The chemical problem at this site is how to cover a surface where greasy side chains lie among charges, amides and exposed backbone. A binder must bury the nonpolar patches without stranding the polar groups between them. The target is 2-amino-4-hydroxy-6-hydroxymethyldihydropteridine pyrophosphokinase from Bartonella, and the binder is a 65-residue minibinder that meets it with two helices.

Target sequence: MKAWLGLGGNIGDVCSTFKNALTFLQETNELIVLTSSHLYKTSPWGRVDQNDFLNLCLLIETTLDPEKLLDKCLYVEKKSGRQRIEKWGPRTLDIDILAYENISYLKTEKLTLPHPFLTERAFVLRPLNDIAPELIISGKTIRQWNAEVVDDNIEKLNFEFIV

Starting binder: SIRELAIMKAILKRILRALRRRFEEAKRSGDREESSRLWRLIRRVFNLYIRTEMELDAEEEAARQ

All structures and outcomes here come from computer prediction rather than measurement, and real binding may differ. Each trial alters the current lead, initially the starting design, and is compared with it.

## Trial 1

Q: What happens when we change Arg20 to Met, in the binder's first helix?

A: The modelled interface deteriorates sharply. Arg20 hydrogen-bonds to the backbone of the target's Leu34 and Val163 and packs against Leu34. The variant has no reliable pose, probably because methionine offers length but no hydrogen-bond donor.

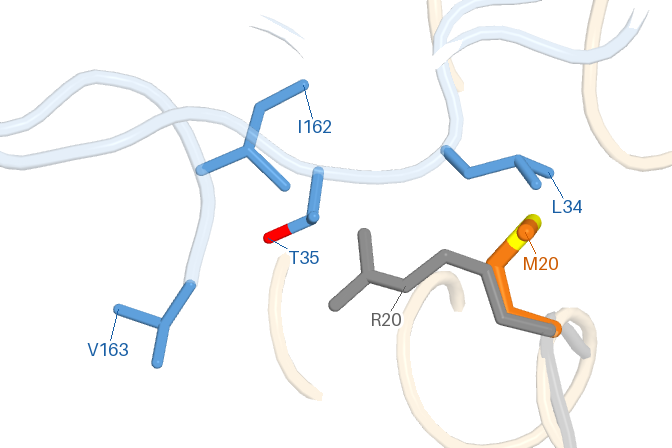
Arg20 to Met overlaid on the lead's pose, with the old side chain gray, the new one orange, and target residues including Leu34 and Val163 blue. The close-ups each come from a single predicted structure, whose polar contacts are dashed; only those that persist from model to model count as bonds in the text.

## Trial 2

Q: And Arg20 to Asp?

A: This also ranks far lower, and the binder cannot be placed with confidence. Aspartate is short and accepts hydrogen bonds where arginine donates them. Both substitutions suggest that the target's backbone here needs a long donor.

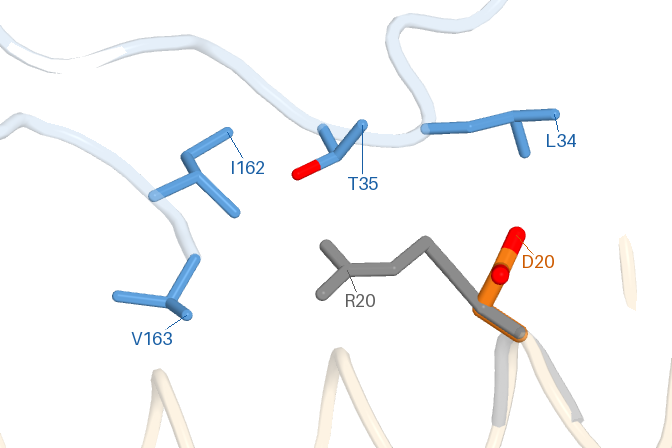
Arg20 to Asp overlaid on the lead's pose, near target Leu34 and Val163.

## Trial 3

Q: How does Phe23 to Ile in the first helix fare alongside Glu53 to Lys in the second?

A: The pair is predicted to be strongly deleterious. Phe23 rests on the target's Ile32, Leu34 and Glu61, while Glu53 forms a salt bridge with Lys19 and touches Phe159. Lost packing or charge repulsion could each be responsible, but the pose is uncertain and we cannot divide the blame.

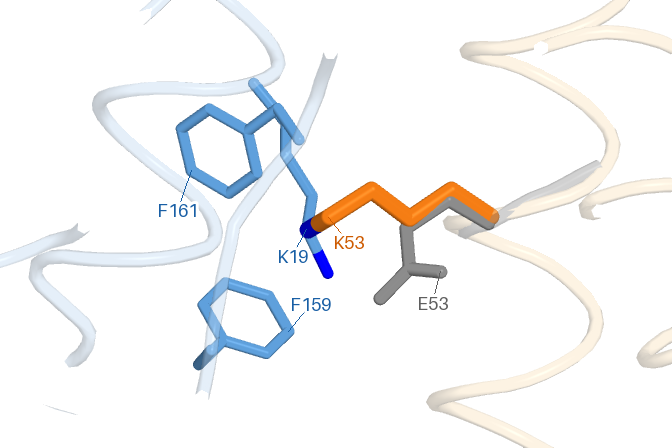
Glu53 to Lys overlaid on the lead's pose, near target Lys19, Phe159 and Phe161.

## Trial 4

Q: What does Arg43 to Thr do in the second helix?

A: It ranks much lower. Arg43 hydrogen-bonds to the backbone of the target's Gln26 and Glu27, at the end of a helix, and lies against Asn29 and Ile32. No dependable pose emerges, and threonine is probably too short to reach those backbone groups.

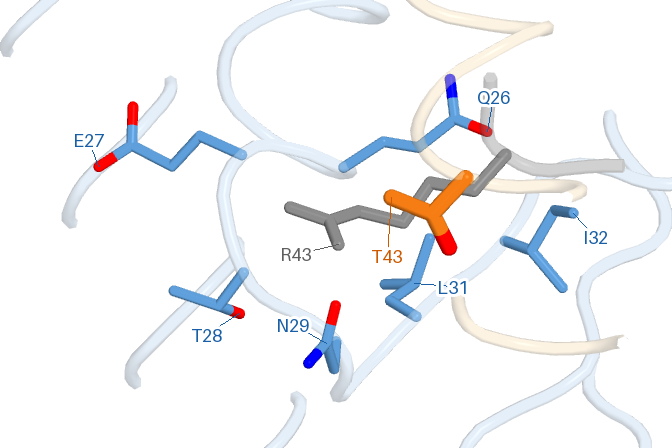
Arg43 to Thr beside target Gln26, Glu27, Asn29 and Ile32.

## Trial 5

Q: Suppose we combine Lys9 to Gln in the first helix with Phe46 to Ile in the second?

A: The modelled interface deteriorates severely, leaving the binder's placement unresolved. Lys9 only grazes the target's Glu160, whereas Phe46 packs against Leu22, Gln26, Val33 and Ile162. That makes position 46 the natural suspect, but this trial cannot separate the two.

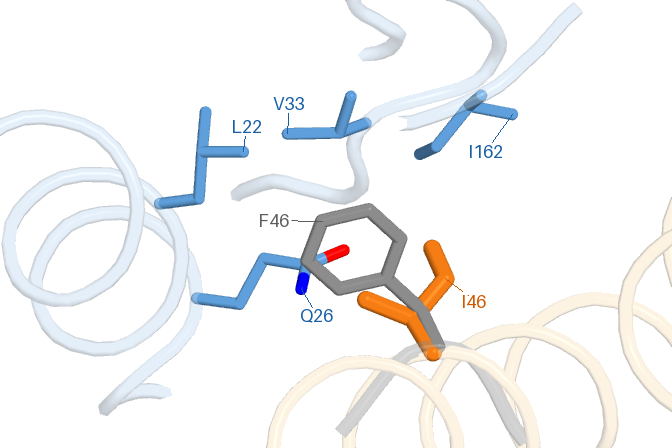
Phe46 to Ile overlaid on the lead's pose, near target Leu22, Gln26, Val33 and Ile162.

## Trial 6

Q: What about Glu53 to Arg?

A: A strongly deleterious effect is predicted, again without a trustworthy pose. The salt bridge partner of the target's Lys19 becomes a positive charge that would be expected to repel it. The same reasoning may apply to the lysine in trial 3.

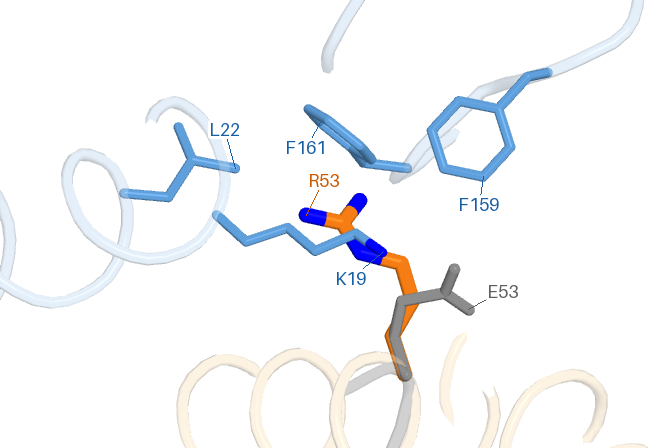
Glu53 to Arg overlaid on the lead's pose, near target Lys19 and Phe159.

## Trial 7

Q: How does the first helix respond to Lys27 to Ile?

A: The design ranks far lower. Lys27 packs on the target's Glu61 and forms a salt bridge with it, though it also sits near the like charge of Lys2. The variant finds no convincing pose, suggesting that the salt bridge is worth more than any relief from repulsion.

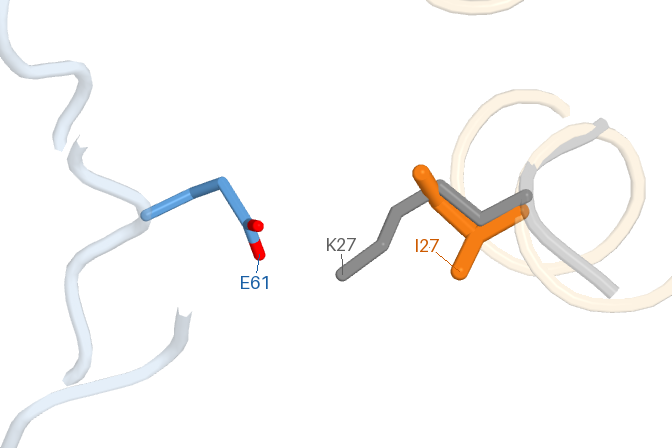
Lys27 to Ile overlaid on the lead's pose, near target Glu61.

## Trial 8

Q: What does Phe46 to Ile do alone?

A: It ranks lower, though less drastically than with Lys9 to Gln added. The pose remains doubtful. Isoleucine branches close to the backbone, and may fit poorly where the flat ring meets the target's Leu22, Gln26, Val33 and Ile162. Being hydrophobic is apparently not enough.

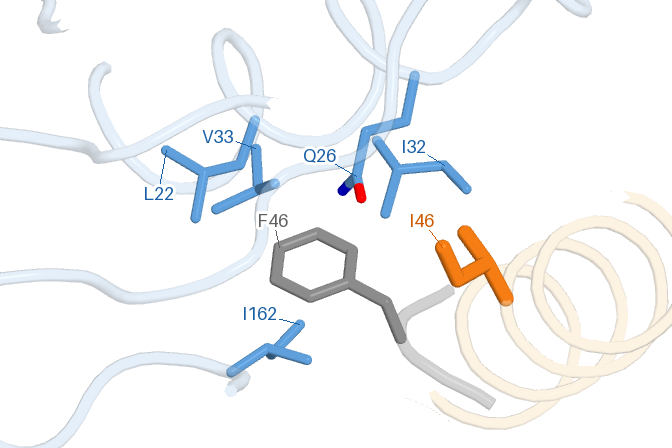
Phe46 to Ile among target Leu22, Gln26, Val33 and Ile162.

## Trial 9

Q: What follows from Ile50 to Val, a turn further along?

A: The modelled interface deteriorates. Ile50 leans on the target's Lys19, whose hydrocarbon stem can act as a greasy surface. Valine is one carbon smaller and may fall short, though the model gives no firm placement to check this against.

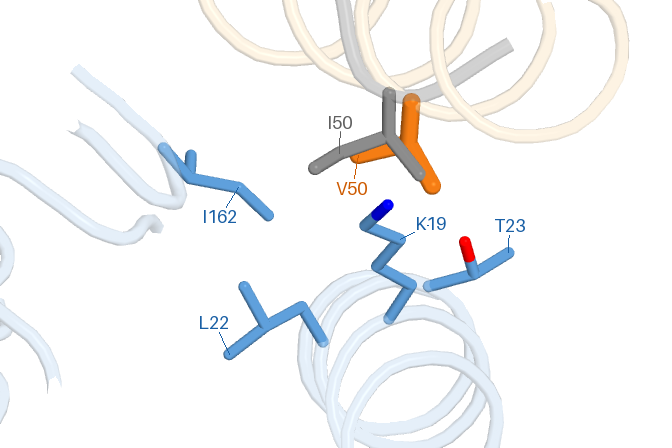
Ile50 to Val near target Lys19, Leu22 and Thr23.

## Trial 10

Q: And if we change Phe46 to Tyr?

A: This is predicted to be highly deleterious, and no clear pose results. The ring remains, but its added hydroxyl may lack room or a partner among the target's Leu22, Val33 and Ile162.

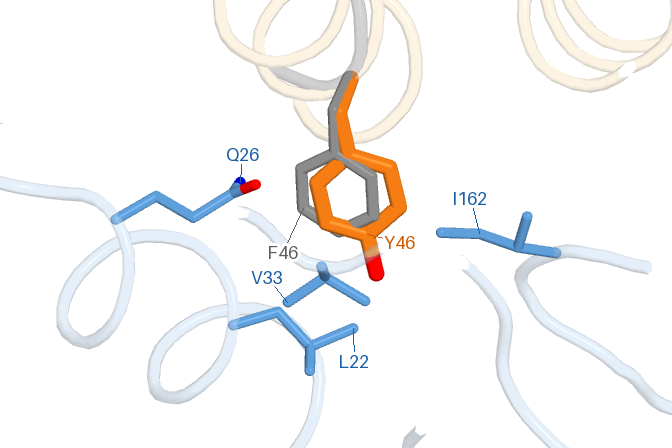
Phe46 to Tyr overlaid on the lead's pose, near target Leu22, Gln26, Val33 and Ile162.

## Trial 11

Q: How do Lys9 to Asn and Arg43 to Leu fare together?

A: They rank much lower, with no settled pose. Leucine cannot make Arg43's hydrogen bonds to the target's Gln26 and Glu27 backbone, which fits the threonine result. Removing the charge of Lys9 near the target's Glu160 may also contribute.

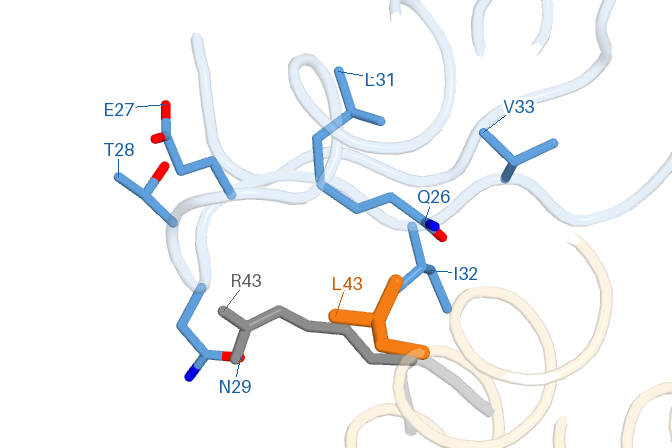
Arg43 to Leu overlaid on the lead's pose, near target Gln26, Glu27, Asn29 and Ile32.

## Trial 12

Q: What does Glu53 to Asp do?

A: The modelled interface improves, and this becomes the current lead. Asp53 keeps the salt bridge with the target's Lys19 but gives up glutamate's packing on Lys19 and Phe159. Elsewhere, the binder's Arg43 gains a hydrogen bond to the Thr28 backbone. The shorter acid may preserve the charge pair while letting the helix settle more favorably.

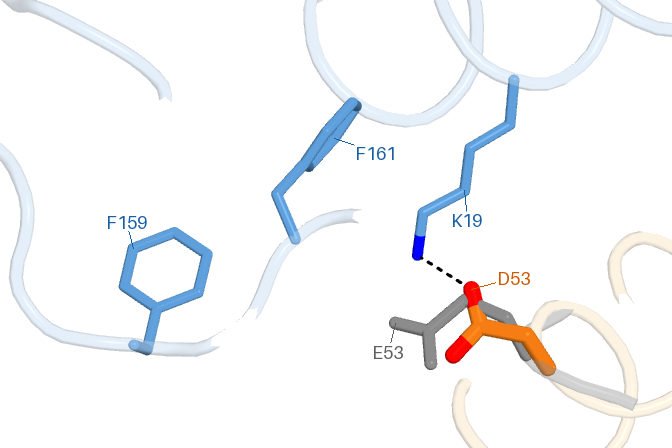
Glu53 to Asp beside target Lys19, Phe159 and Phe161.

## Trial 13

Q: What comes of Trp39 to Phe, in the second helix?

A: It is predicted to be beneficial, and joins Asp53 in the current lead. Phe39 still packs on the target's Asn29, Glu30, Leu31, Ile32 and Glu61, but loses tryptophan's hydrogen bond to Asn29 and its contact with Thr62.

The smaller ring may make room for its neighbors. Arg40 now packs on the target's Asn29, Arg43 trades its Thr28 hydrogen bond for one to Asn29, and Asn47 bonds to the Gln26 backbone.

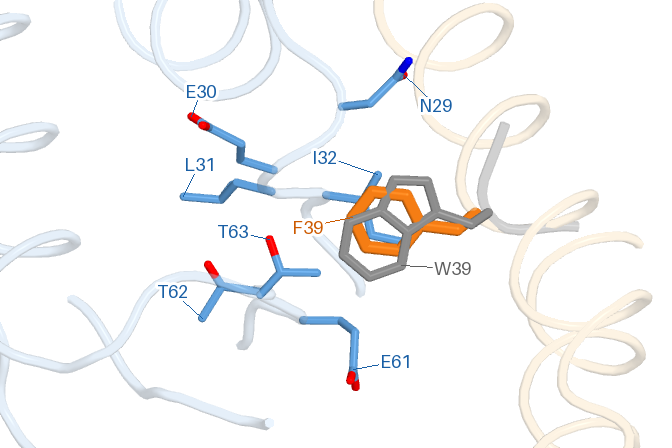
Trp39 to Phe beside target Asn29, Glu30, Leu31, Ile32, Glu61 and Thr62.

## Trial 14

Q: Suppose we pair Phe39 to His with Tyr49 to Phe on the same helix?

A: The design ranks far lower and has no credible pose. Histidine is a smaller, more polar cover for the target's Leu31 and Ile32, while Tyr49, which touches Val163 in the current lead, loses its hydroxyl. Either substitution could be the cause.

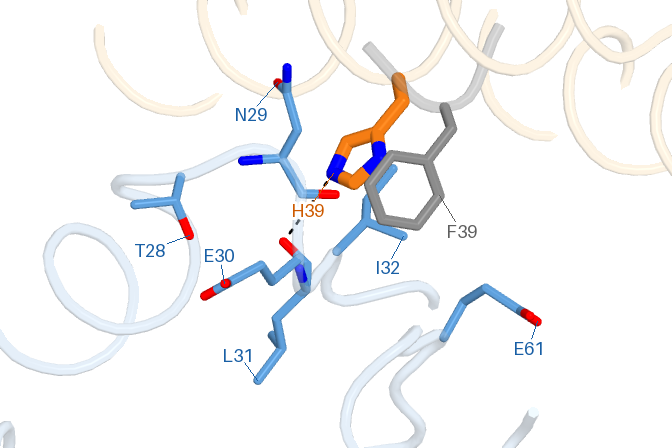
Phe39 to His beside target Asn29, Glu30, Leu31, Ile32 and Glu61.

## Trial 15

Q: What happens with Phe23 to Asn?

A: The modelled interface deteriorates greatly. In the current lead, Phe23 lies on the target's Leu34 and Glu61, whereas Asn23 only brushes Glu61. A new contact between the binder's Met54 and the target's Asn20 does not compensate. These target strands seem to need a broad nonpolar cover.

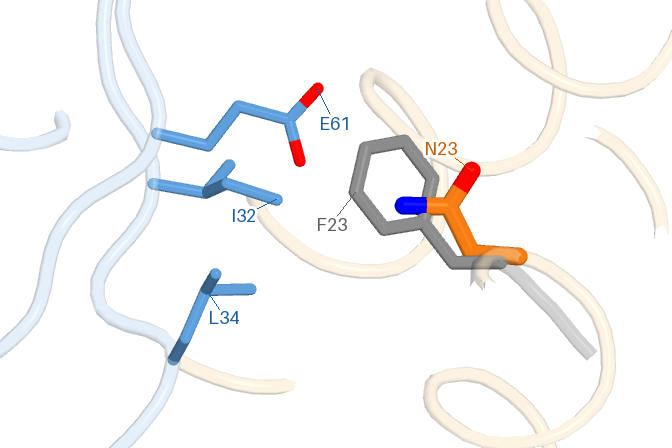
Phe23 to Asn near target Ile32, Leu34 and Glu61.

## Trial 16

Q: How do Arg44 to Lys and Phe46 to Asn fare together?

A: They rank higher, and both enter the current lead. Asn46 gives up the ring's packing on the target's Leu22, Val33 and Ile162, but stays against Gln26 and hydrogen-bonds to it and to the Val33 backbone. The binder's Ile50 now reaches Leu22.

Unlike isoleucine or tyrosine, a compact amide seems well matched to the polar groups here. Position 44 makes no lasting target contact before or after, so Asn46 is the likelier cause, though neither substitution is tested alone.

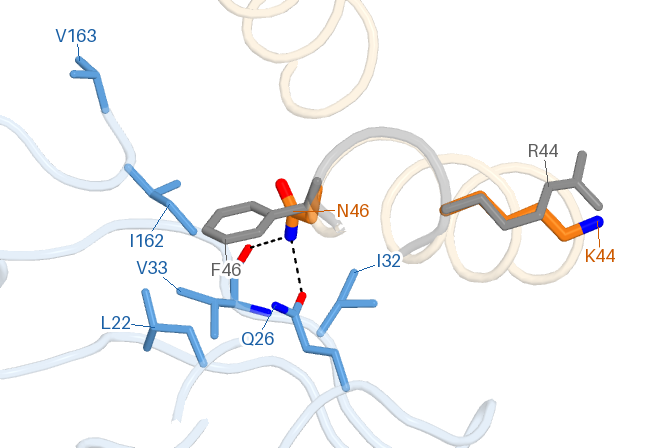
Phe46 to Asn and Arg44 to Lys, with target Leu22, Gln26, Val33 and Ile162.

## Trial 17

Q: What does Lys13 to Arg do in the first helix?

A: It is predicted to be neutral, and the current lead keeps lysine. Arg13 preserves the salt bridge with the target's Glu160 but loses the packing on Val163. The charge probably matters more than which side chain carries it.

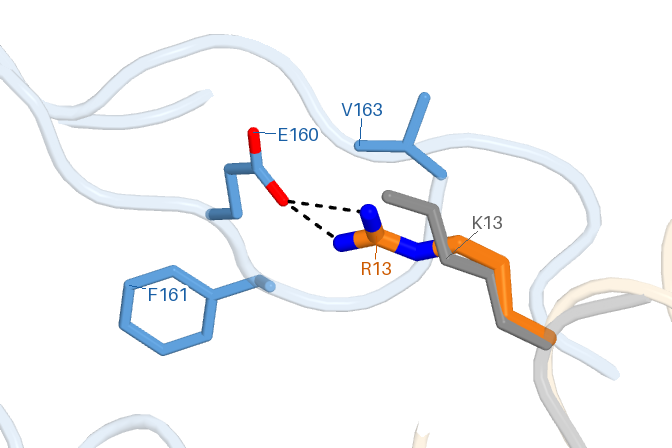
Lys13 to Arg near target Glu160, Phe161 and Val163.

## What this target wants

The best design comes from trial 16 and carries Trp39 to Phe, Arg44 to Lys, Phe46 to Asn and Glu53 to Asp. It ranks far higher than the start, with a confidently predicted interface.

Final binder: SIRELAIMKAILKRILRALRRRFEEAKRSGDREESSRLFRLIRKVNNLYIRTDMELDAEEEAARQ

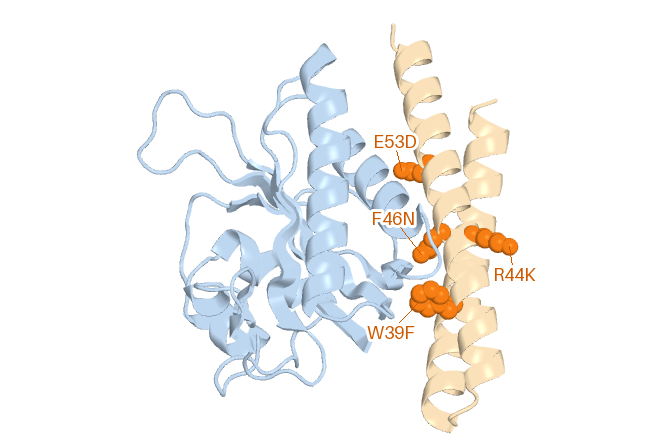
The final complex, with the target pale blue, the binder pale orange and the side chains that differ from the start as orange spheres.

The predictions favor long hydrogen-bond donors aimed at the target's backbone: Arg20 toward Leu34 and Val163, and Arg43 toward Gln26 and Glu27. They also favor complementary charges, with the binder's Lys27 facing Glu61, lysine or arginine at 13 facing Glu160, and a short acid at 53 facing Lys19, which Asp57 also engages.

For packing, they favor Phe23 over the target's Leu34, Phe39 over the stretch from Asn29 to Ile32, and Ile50 against Lys19 and Leu22. Position 46 appears best served by a small amide that bonds to Gln26 and the Val33 backbone, although that evidence comes from a paired substitution.

They disfavor replacing the arginines at 20 and 43 with short or nonpolar residues, putting a positive charge at 53, removing the charge at 27, shrinking 23 or 50, and placing isoleucine or tyrosine at 46.